# Editing a minibinder against a Daejeonella O-methyltransferase

The target is an O-methyltransferase from Daejeonella sp.: MYLFLLAIACQHLISNVSQLISQISNLQTIFKPMFNLSMAMNFLKHWSKAKNRHGIHSPFVYRLLDEVIYDFHAKKVYQEIEQLRNNLRQDECWIINAETVALYHVAKNVSTPAKLAQLLYRLVADLNPRTIIELGTSPGITTAYLAKAAPGARHVSIMENSGALTIAKENLQKLNIYNTELLSGNVDELLPILFEGISELDFILIDGKHSSESILNYFKSCLPKMSNHSMMVFEDIYRNREMRSAWQEIKSNPEVSVTIDLFWIGLVFVRRAQSKEDFKIRF

The starting design is a 94-residue minibinder: RDEEDREQDRRFYLILASFVVAFVSSMEDIFERLKKSDKETRKELLERAREELEFYEEALEIVEDLELNEKQREVLEVMKMVFREAERILEENQ

In silico complex, binder last:
Amino acid sequence: MYLFLLAIACQHLISNVSQLISQISNLQTIFKPMFNLSMAMNFLKHWSKAKNRHGIHSPFVYRLLDEVIYDFHAKKVYQEIEQLRNNLRQDECWIINAETVALYHVAKNVSTPAKLAQLLYRLVADLNPRTIIELGTSPGITTAYLAKAAPGARHVSIMENSGALTIAKENLQKLNIYNTELLSGNVDELLPILFEGISELDFILIDGKHSSESILNYFKSCLPKMSNHSMMVFEDIYRNREMRSAWQEIKSNPEVSVTIDLFWIGLVFVRRAQSKEDFKIRF
Amino acid sequence: RDEEDREQDRRFYLILASFVVAFVSSMEDIFERLKKSDKETRKELLERAREELEFYEEALEIVEDLELNEKQREVLEVMKMVFREAERILEENQ
């Protein structure tokens, strides 16, 4: 193994070399699906232009940053859900059928990191929505966070297939969550049906597993159902060139008033009293 | 408030360090392959190395313009040392 450049890096770091190597390995493992040099450059560019709460003059955005987004206090609900996530990771038995194997790989490789899922919990708890639509994913960890954040809301989670639905249902039951409506099927077919049953969509989470074209279509179909109290959340907005372009198109939409770009996710609001303004925020 | 700032600082530090490790891994792979390559493959590898070095240099320029704490500045100095050594190795393989 040729470690010449790594040896230089290690020699000039302080006495915590093994700690640094461990921390770097953990970061690359957690972010491996999303992390490459191009993504890291986009992150540095975002960080250089982004603000924390000290440069924010919008009372709405400032409050959200100060009280919700930057609330890094540990919460008991986080520990309960993360224990389940860890148990799922330790269950690495070989799975016989292809559907189960695919779900296992999805759970292991594409689950929303704890920090982002906990942010979603805080956003939902603060919003106190009556309706939640989630484009969910096995094994239902993010679903659990949303359900715990607003247990009184009508929460519909659309899973990618019936196997994912079964796994998510089992995990939700382990967390004593029984009232989340789990659906599987084509999102383009299910969303119009769901919209017939609601007058107002308070919260929607759109994960990053859909094409940028599909995400733009979902965005446009949700707009007529949104209000001053509504929030849309888009995951993986810097995933590739197509998604970055879709994010710009979303921000430019005249019905969108405020956006908050946290690099990893984007928040979209249609507040009528707010001036149209886009915020880049360090997270 | 102080915990919030420390968490952001810690996260940024880890991102910078990860950038260094990713670059080092990529460049060492290229340099190891140069030792075993014919003339045509060698030309392609050198071009790839040059492009990655330029990409890394752009990242250095961005980071140098940022307000950094002591640990983050230490990573920046490591980034600079890695850049200079990779540049030297690339020149030796012309």
């Amino acid at each position: 193994m040729y470690l010449f450049l790594l040896a230089i890096a290690c020699q000039h770091l302080i006495s915590n070399v093994s700690q640094l190597i461990s921390q770097i390995s953990n970061l690359q493992t957690i972010f491996k699906p999303m992390f490459n040099l191009s993504m890291a450059m986009n992150f540095l560019k975002h960080w250089s232009k982004a603000k924390n709460r000290h440069g924010i003059h919008s009372p709405f955005v400032y409050r959200l940053l100060d009280e919700v987004i930057y609330d890094f206090h540990a919460k008991k609900v986080y520990q309960e859900i993360e224990q389940l996530r860890n148990n799922l990771r330790q269950d690495e038995c070989w799975i016989i059928n292809a559907e189960t194997v695919a779900l296992y790989h999805v759970a292991k490789n594409v689950s929303t990191p704890a920090k982002l899922a906990q942010l979603l919990y805080r956003l939902v708890a603060d919003l106190n929505p009556r309706t939640i639509i989630e484009l969910g994913t096995s094994p239902g960890i993010t679903t659990a966070y949303l359900a715990k954040a607003a247990p009184g809301a009508r929460h519909v989670s659309i899973m990618e297939n019936s196997g994912a639905l079964t796994i998510a249902k089992e995990n939700l039951q382990k967390l004593n969550i029984y009232n989340t409506e789990l659906l599987s099927g084509n999102v383009d077919e299910l969303l119009p049906i769901l919209f017939e049953g609601i007058s107002e969509l308070d919260f929607i989470l759109i994960d990053g597993k859909h094409s940028s074209e599909s995400i733009l279509n979902y965005f446009k179909s949700c707009l007529p159902k949104m209000s001053n109290h509504s929030m849309m959340v888009f995951e993986d907005i810097y995933r590739n060139r197509e998604m970055r372009s879709a994010w710009q198109e979303i921000k430019s939409n005249p019905e969108v008033s405020v956006t908050i770009d946290l690099f990893w996710i984007g928040l979209v609001f249609v507040r009528r009293a707010q001036s149209k303004e886009d915020f880049k925020i360090r997270f | 408030r102080d915990e919030e700032d420390r968490e952001q600082d810690r996260r940024f530090y880890l991102i910078l360090a990860s950038f260094v490790v990713a670059f080092v891994s990529s460049m060492e792979d290229i340099f190891e392959r140069l030792k075993k390559s014919d003339k045509e493959t060698r030309k392609e590898l050198l071009e790839r190395a040059r492009e990655e070095l330029e990409f890394y240099e752009e990242a250095l320029e961005i980071v140098e313009d940022l307000e950094l704490n002591e640990k983050q500045r230490e990573v920046l100095e490591v980034m600079k040392m890695v850049f200079r050594e990779a540049e030297r190795i690339l020149e030796e393989n012309q």

The target site is largely helical and hydrophobic. Binder helix 1 runs from the target's Arg53, Tyr70 and Lys115, past Phe43 and Trp47, to its N-terminal residues. Helix 2 lies against target Leu37, Met41 and Leu44, while helix 3 meets target Leu5, Ile8 and His12.

All structures and binding effects described here are computed by a prediction model, and none is measured in a laboratory. Each candidate is made from the best design so far, called the working design, and compared with it.

## E74Q

Binder Glu74, in helix 3, has no steady contact with the target. Does replacing it with neutral glutamine matter?

Result: Predicted affinity is about the same, and the edit is dropped. Gln74 only grazes target Leu13, so this position probably contributes little.

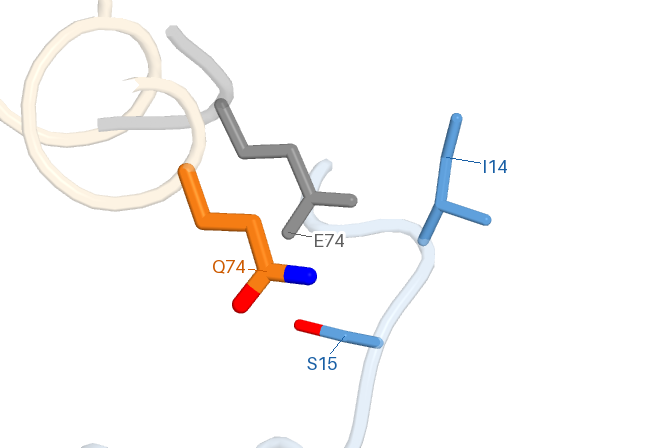
E74Q is shown with the old side chain in gray, the new one in orange, and target Ile14 and Ser15 in blue. Each close-up shows one of several predicted models, with close polar atoms joined by dashes; the discussion ignores those that don't recur across predictions.

## R11T

Binder Arg11, in helix 1, rests against target Lys115, another positive residue. What happens with a short, uncharged threonine?

Result: The edit is predicted to strengthen binding and joins the working design. Thr11 hydrogen-bonds to target Lys115, which also gains a salt bridge with binder Glu7. Trading charge repulsion for complementary partners is the likely benefit.

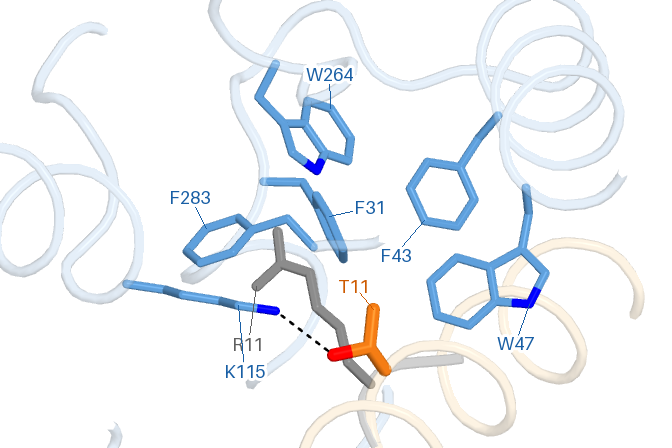
R11T is shown with target residues including Phe43, Trp47 and Lys115.

## F19L and A59L

Binder Phe19, in helix 1, contacts target Leu37, Ala40 and Leu44, while binder Ala59, in helix 2, touches target Met41. How does leucine at both positions fare?

Result: The candidate comes out far behind in the prediction and is discarded. Leu19 retains only target Ala40. Leu59 still meets target Met41, but binder Glu58 loses that residue and its salt bridge to target Lys45. A gap at 19, crowding at 59, or both could be responsible.

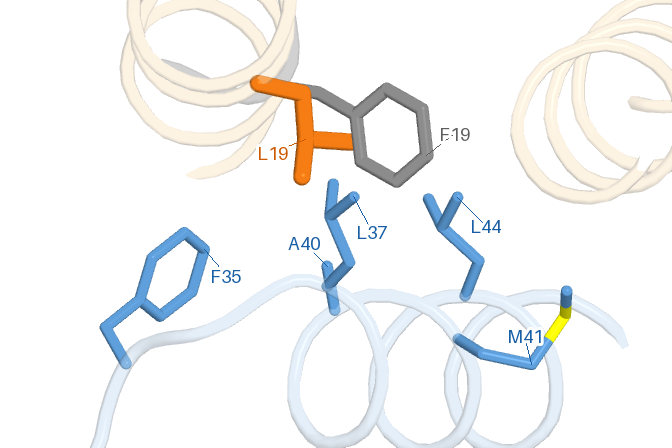
F19L is shown with target Phe35, Leu37, Ala40, Met41 and Leu44.

## E28D

Binder Glu28, in helix 1, leans on target Leu3 and hydrogen-bonds to its backbone. What does shortening it to aspartate do?

Result: The prediction is essentially level, so glutamate stays. Asp28 lacks the hydrogen bond but touches target Tyr2 and Leu5, suggesting an adaptable N-terminus.

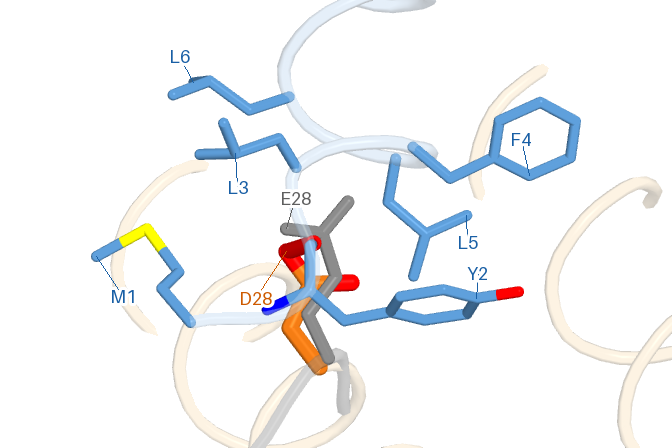
E28D is shown beside target Met1 through Leu6.

## V21F

Binder Val21, in helix 1, sits against target Ile24. How does the much larger phenylalanine compare?

Result: Predicted binding hardly moves, and valine is retained. The ring meets the same target Ile24, so its extra surface apparently goes unused.

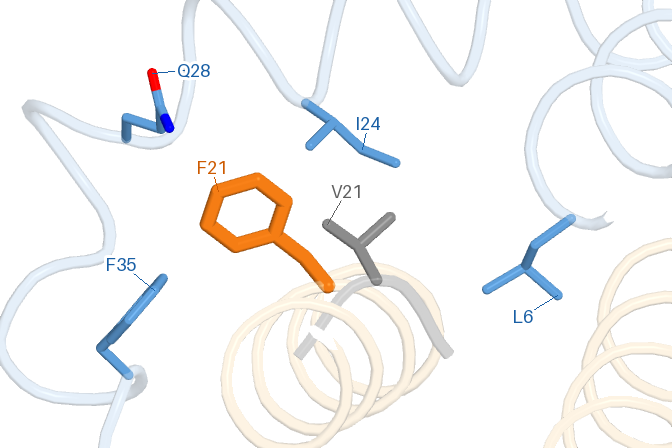
V21F is shown with target Leu6, Ile24, Gln28 and Phe35.

## F12L and I15V

In helix 1, binder Phe12 touches target Trp47, and binder Ile15 touches target Phe31, Phe35 and Phe43. What follows when they shrink to leucine and valine?

Result: The pair is favored by the calculation, and both edits carry forward. Leu12 keeps target Trp47, while Val15 meets target Phe35, Ala40 and Phe43. Binder Thr11, Leu14 and Leu66 gain target Phe43, Phe31 and Trp47, respectively. Smaller side chains may let the binder settle among these rings, though neither edit can be credited alone.

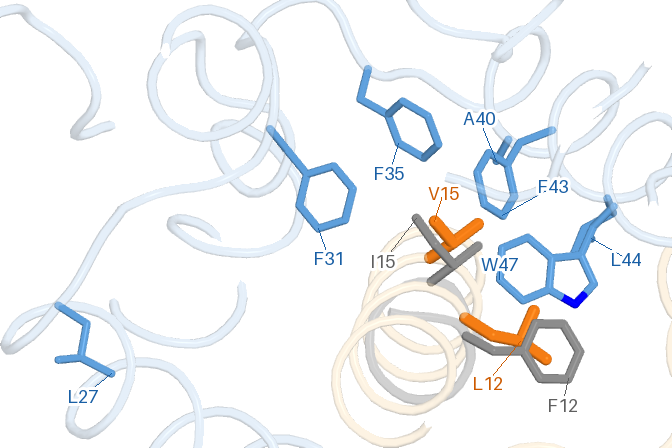
F12L and I15V are shown with target residues including Phe31, Phe35, Phe43 and Trp47.

## Q8Y

Binder Gln8, in helix 1, contacts target Trp47 and hydrogen-bonds to target Tyr70. What is the effect of an aromatic tyrosine here?

Result: Predicted affinity is lower, and the edit is set aside. Tyr8 keeps both interactions and adds packing against target Asn52, Tyr70 and Arg282. These contacts do not explain the loss, though the rigid ring may fit awkwardly.

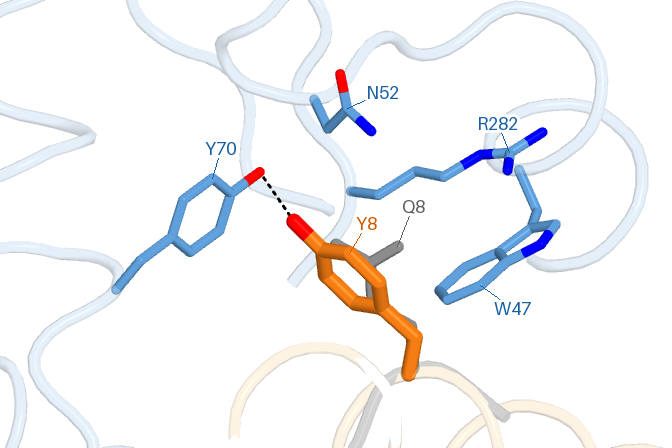
Q8Y is shown with target Trp47, Asn52, Tyr70 and Arg282.

## L12I

Binder Leu12 lies against target Trp47. Does its isomer isoleucine behave differently?

Result: The edit is predicted to weaken binding, so leucine stays. Ile12 still meets target Trp47, as binder Thr11 now does too. Branching next to the backbone may suit the helix or the tryptophan surface less well.

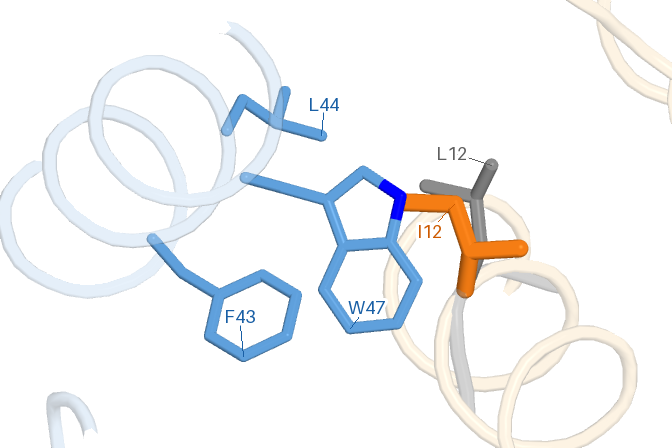
L12I is shown with target Phe43, Leu44 and Trp47.

## L12A

Binder Leu12, the partner of target Trp47, now becomes alanine. How does a small residue that readily forms helices perform?

Result: Predicted affinity is far lower, and the candidate is rejected. Ala12 still touches target Trp47, but a methyl group presumably covers much less of it. Binder Glu7 also loses its salt bridge to target Lys115, and binder Glu3 its hydrogen bond to target His73.

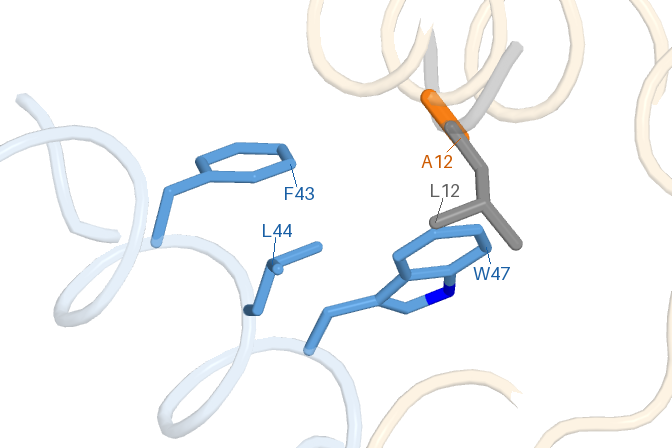
L12A is shown with target Phe43, Leu44 and Trp47.

## V82K

Binder Val82, in helix 3, only brushes target Ala9. What does a long, positive lysine change?

Result: The calculation finds little difference, and the working design stands. The binder shifts, and Lys82 reaches target Val17. Helix 1 gains packing while helix 3 loses some elsewhere, changes that may cancel.

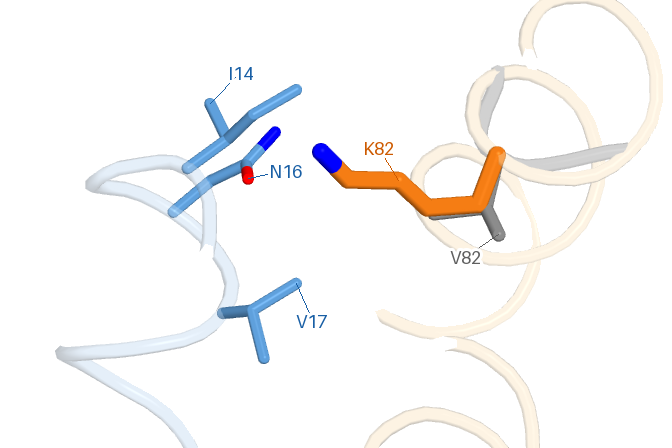
V82K is shown with target Ile14, Asn16 and Val17, with the old binder superimposed on the new pose.

## S18A

Binder Ser18, in helix 1, contacts target Phe35. What happens when alanine removes its hydroxyl?

Result: The edit is disfavored by the calculation and left out. Ala18 meets target Val106 instead. Although some contacts appear elsewhere, binder Thr11 loses its hydrogen bond to target Lys115, and binder Leu14 loses target Phe31. Serine may help position the helix.

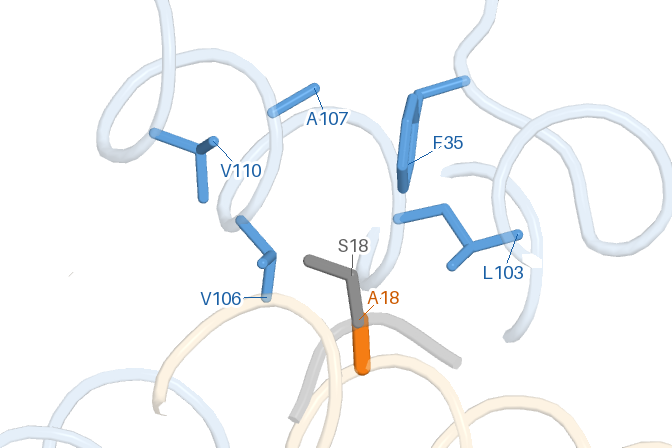
S18A is shown with target residues including Phe35, Val106 and Val110.

## L12Q and A59E

Binder Leu12 and Ala59 touch target Trp47 and Met41, respectively. How do polar glutamine at 12 and charged glutamate at 59 fare?

Result: The pair is predicted to weaken binding greatly and is discarded. The model cannot place the binder reliably, so the new contacts are unknown. Burying polar groups against hydrophobic residues is probably costly, but the two effects cannot be separated.

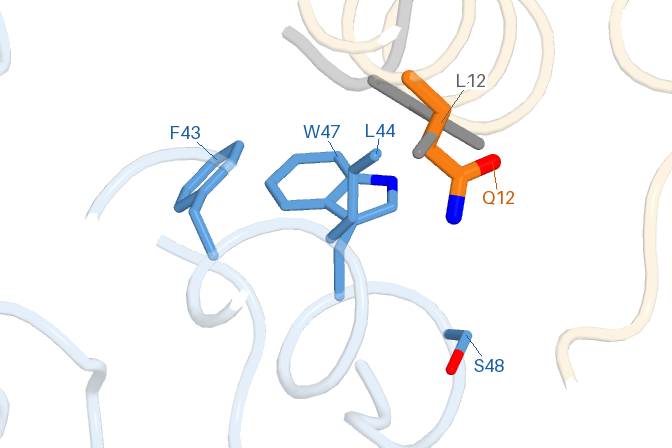
L12Q is shown with target Phe43, Leu44, Trp47 and Ser48.

## L14I

Binder Leu14, in helix 1, rests on target Phe31. Does the different branching of isoleucine matter here?

Result: The candidate roughly ties in the prediction, and leucine remains. Ile14 keeps target Phe31 and adds Leu27, suggesting that this spot accepts either shape.

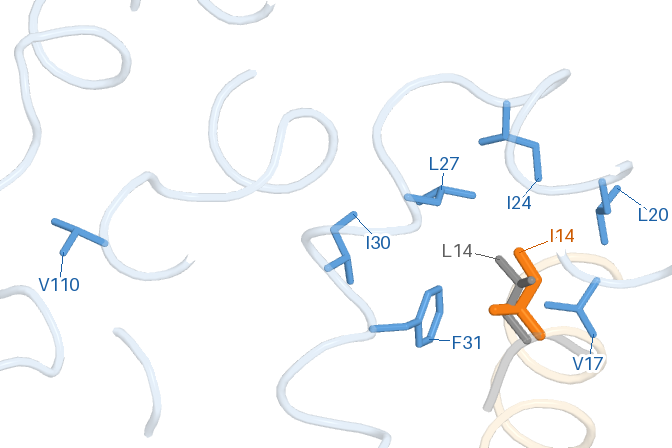
L14I is shown with target residues including Leu27, Ile30 and Phe31.

## E28Q

Binder Glu28 lies against target Leu3. What does glutamine, similar in size but neutral, do?

Result: Predicted affinity is effectively unchanged, and the edit is not kept. Gln28 only skims target Tyr2 and Leu3. Together with E28D, this suggests that neither exact length nor charge is critical.

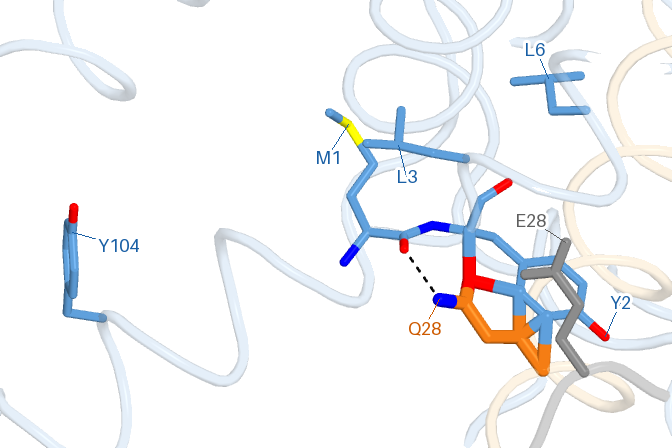
E28Q is shown with target residues including Tyr2, Leu3 and Leu6.

## Q8L

Binder Gln8 touches target Trp47 and hydrogen-bonds to target Tyr70. How does nonpolar leucine compare?

Result: The candidate comes out ahead in the prediction and becomes the working design. Leu8 gives up the hydrogen bond and nestles among target Trp47, Tyr70, Arg282 and Phe283. This largely aromatic pocket seems to prefer a medium-sized hydrophobic group to either an amide or a bulky tyrosine.

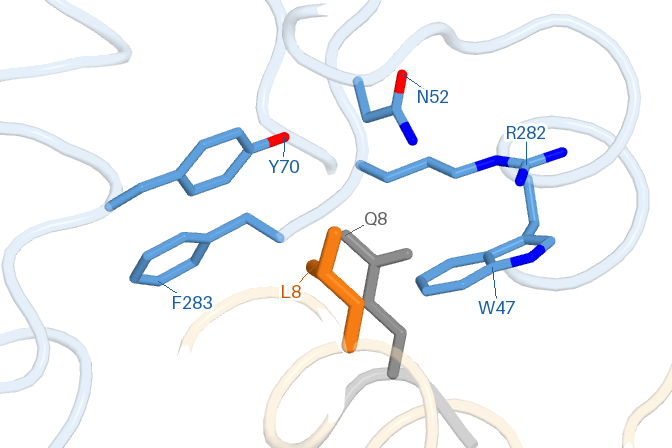
Q8L is shown with target Trp47, Asn52, Tyr70, Arg282 and Phe283.

## F55Y

Binder Phe55, in helix 2, contacts target Leu37, Ser38 and Met41. What follows when tyrosine adds a hydroxyl to the ring?

Result: The edit is predicted to weaken binding, so phenylalanine stays. Tyr55 has the same neighbors, and its hydroxyl may be shielded from water without finding a partner. Farther away, binder Arg1 loses a salt bridge to target Asp66, and binder Glu28 a hydrogen bond to the backbone of target Leu6.

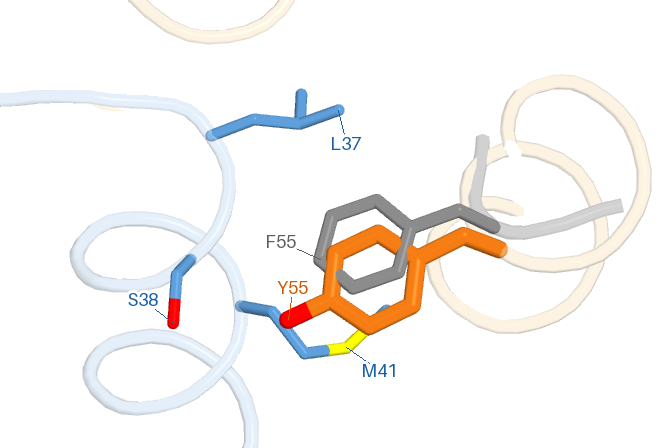
F55Y is shown with target Leu37, Ser38 and Met41.

## L66M

Binder Leu66, in the loop after helix 2, touches target Trp47 and Ser48. What does a more flexible methionine do?

Result: The calculation has no clear preference, and leucine is kept. Met66 holds target Trp47 and exchanges Ser48 for Leu44, apparently an even trade.

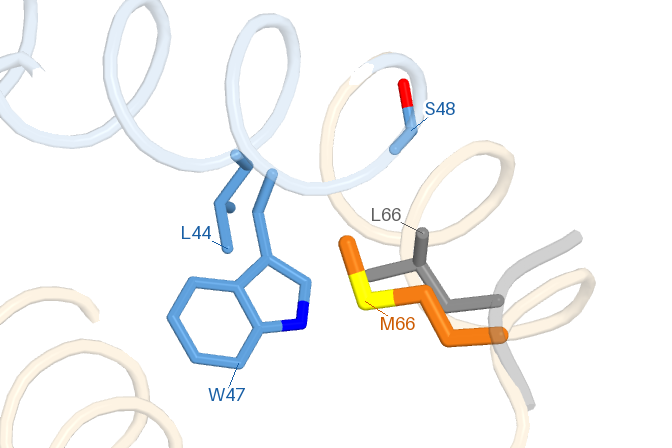
L66M is shown with target Leu44, Trp47 and Ser48.

## The final design

The best design overall carries R11T, F12L, I15V and Q8L. It comes out far ahead of the start in the prediction, and its interface is modelled with confidence.

Its sequence is: RDEEDRELDRTLYLVLASFVVAFVSSMEDIFERLKKSDKETRKELLERAREELEFYEEALEIVEDLELNEKQREVLEVMKMVFREAERILEENQ

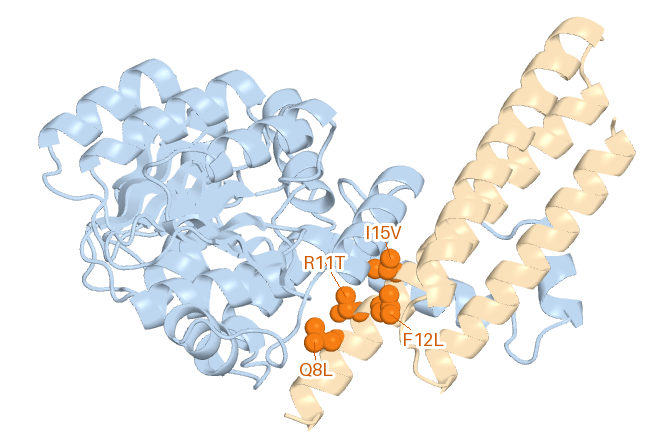
The final complex is shown with the target in pale blue, the binder in pale orange, and Q8L, R11T, F12L and I15V as orange spheres.

## What this target wants from a binder

The predictions favor medium-sized aliphatic side chains where helix 1 meets the target's aromatic residues: leucine at binder positions 8 and 12 against target Trp47, with valine at 15 favored in combination with F12L. Beside target Lys115, they prefer a neutral hydrogen-bonding threonine at 11 to a positive arginine.

They also favor keeping binder Ser18 and Phe55, along with Phe19 and Ala59 against the target patch around Leu37, Met41 and Leu44, although those last two are tested only in paired edits. Binder positions 14, 21, 28, 66, 74 and 82 tolerate the edits tried without a predicted gain.

The calculations argue against tyrosine at 8 or 55, isoleucine at 12 and alanine at 18. They disfavor most strongly alanine at 12, the pairing of F19L with A59L, and polar side chains placed together at 12 and 59.